Researcher: The target is a glutaredoxin domain-containing protein from commelinid plants. Its site combines helix and strand residues with glycine-rich loops, and the binder is an antibody Fv, numbered sequentially along each chain.

Target: MGAAALSIDGAEEAPEERVGRLIQENPAVIFSRRGCCMSHVMKRLLAAVGAHPAAIELEEADEEKAAAAAGGGGLPTLFVGGVAVGGLEGLVGLHLRDHLVPMLREAGALRS

Starting design: VH: QITLKESGPTLVKPTQTLTLTCTFSGFLLLFRVVRISWIRQPPGKALEWLASINSKDEKSYNPSLKSRLTVTKDTSKNQVVLTMTNMDPVDTATYYCARVVLDGMDYWGQGTLVTVSS VL: DIQMTQSPSSLSTSVGDRVTITCRASQDIDMGLAWYQQKPGKAPKLLIYDAALLQQGVASRFSGSGSGTDFTFTISSLQPEDVATYFCQQGDKYPYTFGQGTKLEIK

How do the two meet?

Modeller: Every structure and binding outcome here is computed, and none has been measured. In CDR-H1, VH Leu28 and Leu30 lie against target Gln24, VH Phe31 against target Pro27, Gly81 and Ala107, and VH Val33 against target Gly81 and Met103. In CDR-H3, VH Val101 meets target Val83 and VH Leu102 meets target His99. CDR-L2 of VL reaches target Arg97, His99 and Ala70. Each variant is compared with the template, meaning the best design so far.

Researcher: What does VH Tyr107Ser do in CDR-H3?

Modeller: Predicted binding is greatly reduced. The tyrosine only grazes target Gly71, yet the serine variant cannot be placed reliably on the target. So slight a contact does not explain the loss, though the ring may support the antibody's own loop structure.

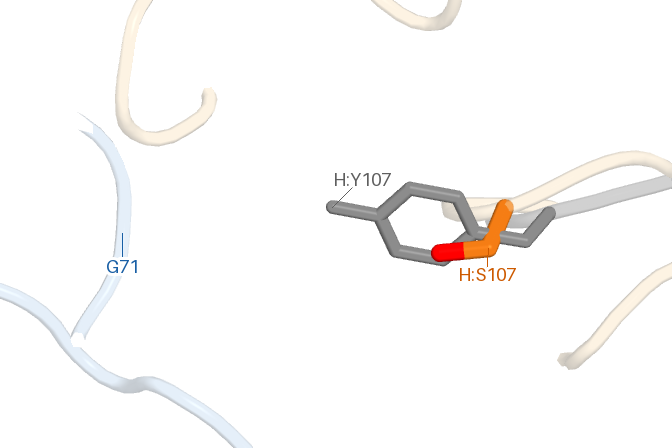
VH Tyr107Ser beside target Gly71, with the old side chain in gray, the new one in orange and the target in blue. Throughout, dashed lines are the polar contacts of just the one model drawn; the text goes by what most predictions agree on, which may be fewer bonds.

Researcher: And VL Asp50Ser, in CDR-L2?

Modeller: Predicted affinity is lower. The aspartate forms a salt bridge and a backbone hydrogen bond with target Arg97, and it both touches and hydrogen-bonds to target His99. The variant has no dependable pose, but a short, neutral serine cannot supply that salt bridge, which is a likely cost.

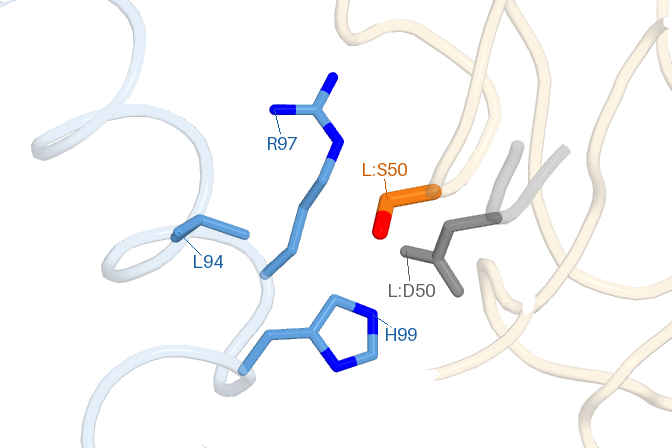
VL Asp50Ser with target Leu94, Arg97 and His99.

Researcher: What about VL Leu53Asn in the same loop?

Modeller: It reduces predicted binding. Leucine rests against target Arg97, whereas with asparagine the arrangement of the complex is uncertain. Arginine has a hydrocarbon stem beneath its charged tip, and a polar amide may be a poorer neighbour for it.

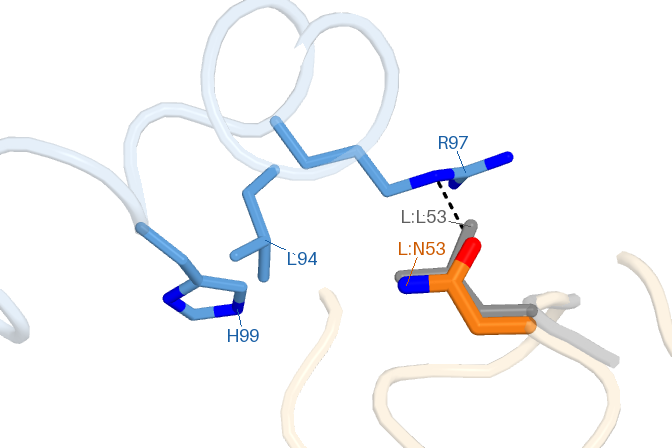
VL Leu53Asn near target Leu94, Arg97 and His99.

Researcher: How does VH Phe31Tyr fare in CDR-H1?

Modeller: Predicted binding is essentially unchanged. The ring still lies against target Pro27, Gly81 and Ala107, and tyrosine adds a hydrogen bond to the backbone of target Gln24. Next door, VH Arg32 gains packing and a backbone hydrogen bond with target Glu106. These additions bring no clear benefit, so the template keeps phenylalanine.

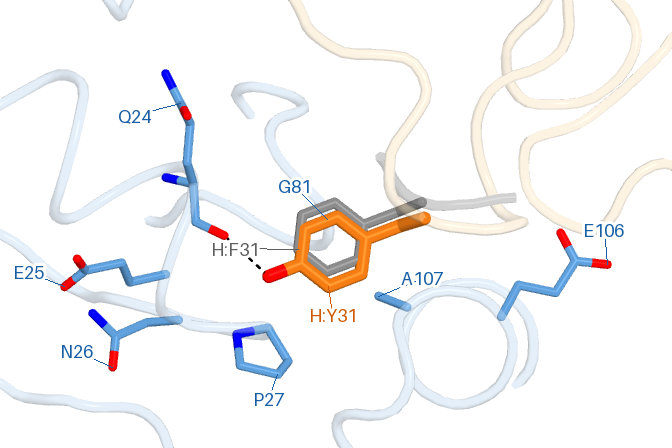
VH Phe31Tyr among target Gln24, Pro27, Gly81, Glu106 and Ala107.

Researcher: What happens with VH Arg32Met?

Modeller: The modelled interface improves, and this variant becomes the template. Arginine hardly reaches target Glu106, while methionine settles against it. VH Val33 also trades its contact with target Gly81 for target Val83 and Ala107. A nearby glutamate does not guarantee arginine a salt bridge, and a flexible, nonpolar chain seems to fit this helix surface better.

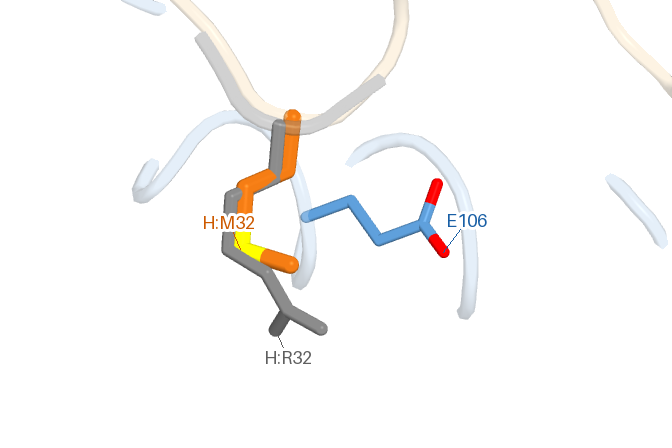
VH Arg32Met next to target Glu106.

Researcher: And VH Leu30Lys, also in CDR-H1?

Modeller: Predicted affinity is higher, so the template now carries VH Leu30Lys/Arg32Met. In the previous template leucine only brushes target Gln24, while lysine hydrogen-bonds to that residue's backbone. Carbonyls near the end of a helix often have room for another donor, which may be why a polar contact pays here.

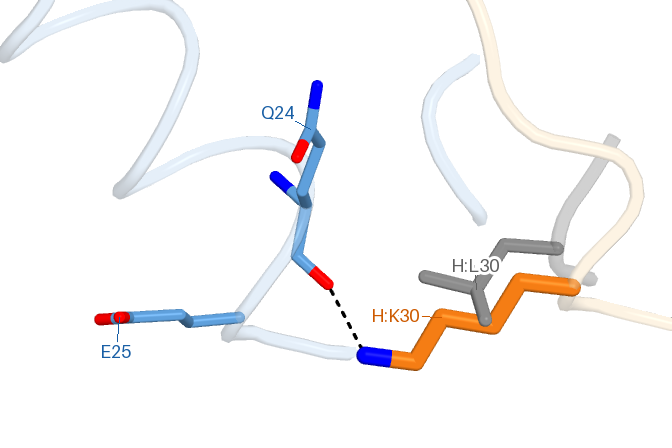
VH Leu30Lys with target Gln24 and Glu25.

Researcher: What does VH Phe31Leu do on that template?

Modeller: The modelled interface deteriorates sharply. Phenylalanine spans target Pro27, Gly81 and Ala107, three separate stretches of the chain, and leucine yields no trustworthy pose. Since tyrosine is tolerated, the position probably needs a broad aromatic face to lie against these small residues.

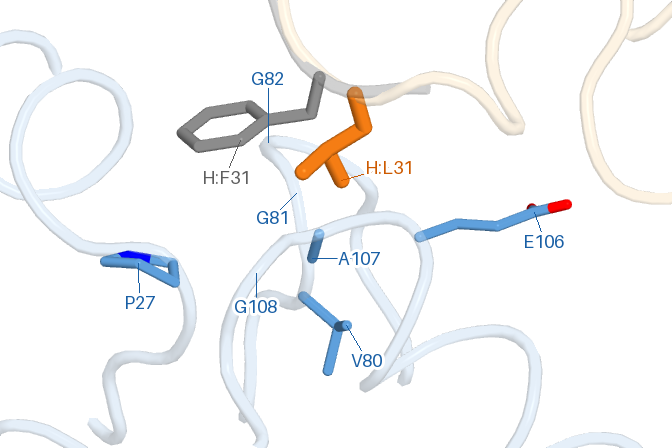
VH Phe31Leu laid onto the template's pose, with target Pro27, Gly81 and Ala107.

Researcher: How about VH Met32His?

Modeller: Predicted binding is reduced. In the current template, methionine lies against target Glu106 and the two backbones share a hydrogen bond. Histidine keeps the packing but loses the bond. Its stiffer ring may keep the loop from seating as closely.

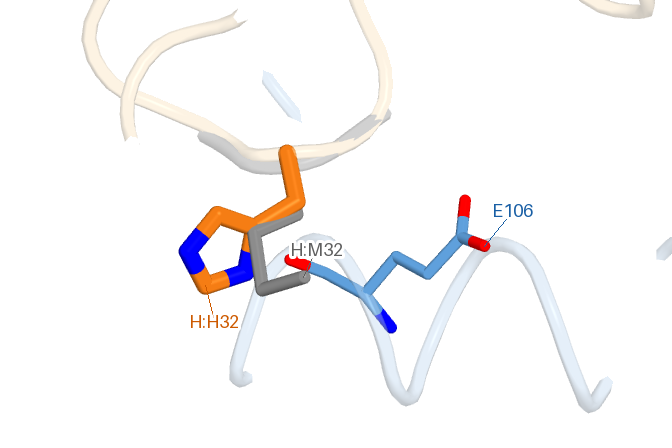
VH Met32His beside target Glu106.

Researcher: What comes of VL Gln56Tyr, in CDR-L2?

Modeller: Predicted affinity stays about the same, and glutamine is retained. Its hydrogen bond to the backbone of target Ala70 gives way to tyrosine contacts with target Gly71 and Gly73, plus hydrogen bonds to the backbones of target Gly72 and Gly73. Glycines leave the main chain accessible, and this stretch appears to accept either partner.

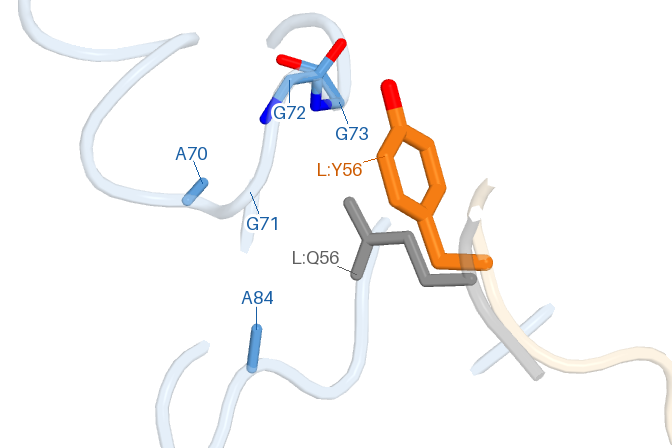
VL Gln56Tyr along target Ala70, Gly71, Gly72 and Gly73.

Researcher: And VL Asp50Asn?

Modeller: This mutation lowers predicted affinity. Asparagine has nearly the same shape, hydrogen-bonds to target Arg97 and His99, and still touches the histidine, but the salt bridge is gone. Together with the serine result, that suggests the negative charge itself matters.

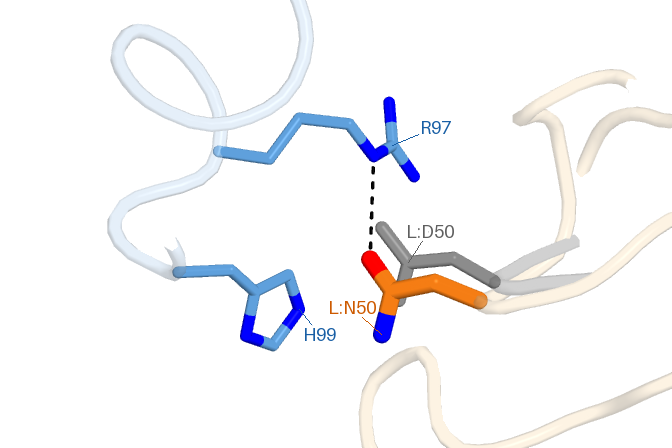
VL Asp50Asn with target Arg97 and His99.

Researcher: What is the effect of VH Leu28Ile in CDR-H1?

Modeller: There is little change in predicted binding, so leucine stays. Both isomers lean on target Gln24, and this contact seems indifferent to where the side chain branches.

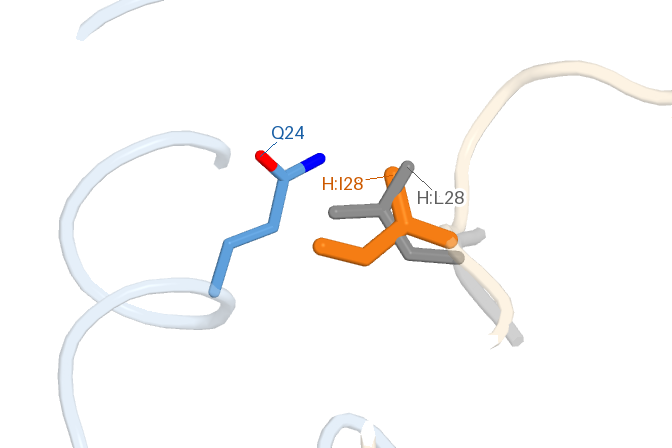
VH Leu28Ile next to target Gln24.

Researcher: And VH Val33Ile, further along that loop?

Modeller: The modelled interface deteriorates. Valine sits among target Val83, Met103, Glu106 and Ala107. Isoleucine keeps the first two and picks up target Gly81, but loses the other pair. A new contact between VH Leu102 and target Met103 does not compensate. The extra carbon may push the residue away from that end of the helix.

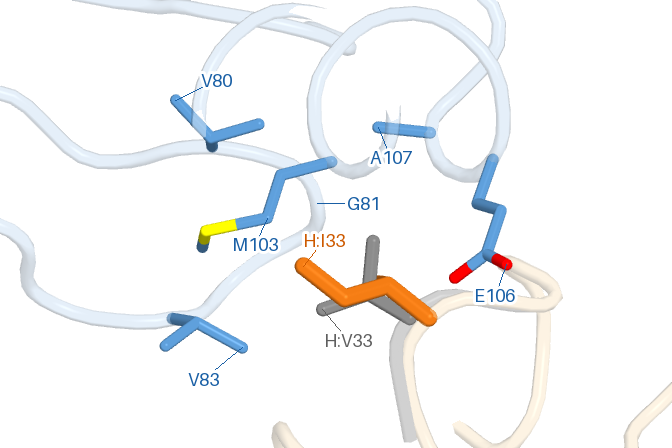
VH Val33Ile among target Gly81, Val83, Met103, Glu106 and Ala107.

Researcher: How does VL Leu53Val turn out?

Modeller: Predicted binding is improved, and valine joins the template. Like leucine, it rests against target Arg97. Nearby, VL Asp50 gains packing against that arginine and gives up its backbone hydrogen bond to it. Given the asparagine result, the position seems to prefer a nonpolar group, and a smaller one may let the charged pair settle together.

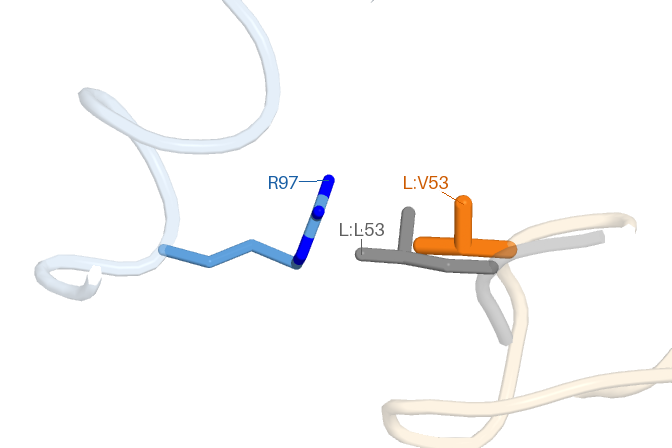
VL Leu53Val beside target Arg97.

Researcher: What about VH Arg99Thr in CDR-H3?

Modeller: Predicted affinity is far lower. The arginine makes only glancing contact with target Gly82 and Val83, and the threonine variant has no well-defined placement. The target contacts leave this unexplained. At the base of CDR-H3, arginine might help hold the loop in shape.

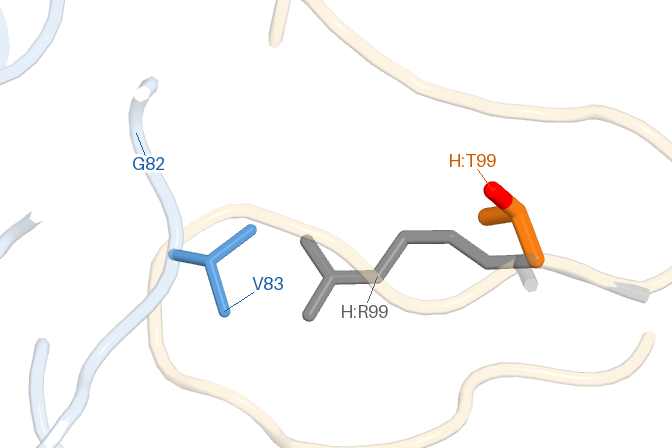
VH Arg99Thr laid onto the template's pose, with target Gly82 and Val83.

Researcher: And VH Val34Gln, in CDR-H1?

Modeller: Predicted binding is much reduced. Valine lightly touches target Gly81 and Val83, while glutamine hydrogen-bonds to the backbone of the first and presses against the second. Those added contacts do not account for the result. Perhaps the longer, polar chain disturbs the loop, or shedding its water costs more than the bond returns.

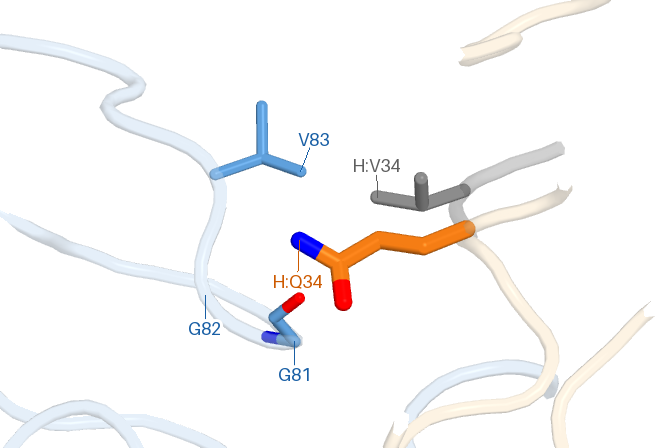
VH Val34Gln near target Gly81, Gly82 and Val83.

Researcher: What does VH Phe31Leu do now that the template includes VL Leu53Val?

Modeller: Again, predicted affinity is far lower. Here the ring covers target Gln24 as well as Pro27, Gly81 and Ala107, and leucine once more leaves the pose uncertain. The apparent need for an aromatic residue holds in both templates.

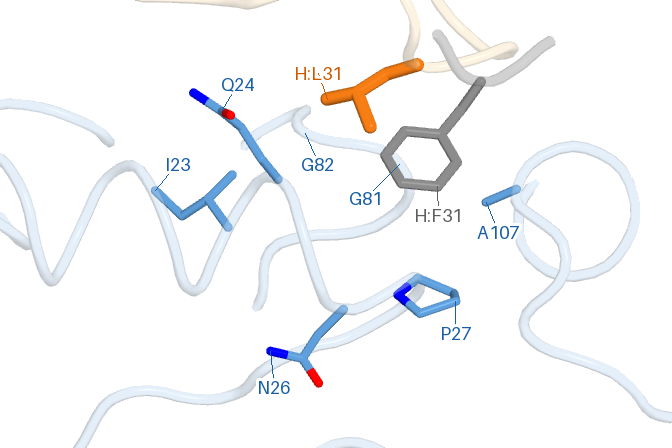
VH Phe31Leu among target Gln24, Pro27, Gly81 and Ala107.

Researcher: Which design is best overall?

Modeller: The one combining VH Leu30Lys/Arg32Met with VL Leu53Val. Its predicted binding is greatly improved over the start, although confidence in the modelled interface is moderate.

Final design: VH: QITLKESGPTLVKPTQTLTLTCTFSGFLLKFMVVRISWIRQPPGKALEWLASINSKDEKSYNPSLKSRLTVTKDTSKNQVVLTMTNMDPVDTATYYCARVVLDGMDYWGQGTLVTVSS VL: DIQMTQSPSSLSTSVGDRVTITCRASQDIDMGLAWYQQKPGKAPKLLIYDAAVLQQGVASRFSGSGSGTDFTFTISSLQPEDVATYFCQQGDKYPYTFGQGTKLEIK

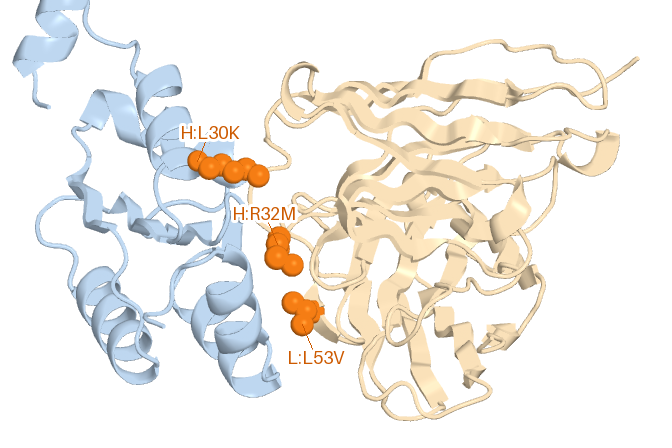
The whole final complex, with the target in pale blue, the binder in pale orange and the side chains that differ from the start as orange spheres.

Researcher: So what does this target want from a binder?

Modeller: The predictions favor a closely fitted CDR-H1. That means an aromatic ring at VH 31 over target Pro27, Gly81 and Ala107, a flexible methionine at VH 32 against target Glu106, and a compact valine at VH 33 between target Val83 and the helix bearing Met103. Lysine at VH 30 supplies a hydrogen bond to the backbone of target Gln24.

Around target Arg97 and His99, they favor a negative charge at VL 50 and a small nonpolar residue at VL 53. VH Val101 and Leu102 add packing on target Val83 and His99, though no variant tests them. There is some freedom at VH 28, which takes leucine or isoleucine, and at VL 56, which takes glutamine or tyrosine.

The predictions argue against removing the ring at VH 31, putting histidine at VH 32, enlarging VH 33, neutralizing VL 50 or placing a polar amide at VL 53. They also favor keeping VH Val34, Arg99 and Tyr107, which scarcely touch the target, yet whose replacements sharply reduce predicted binding.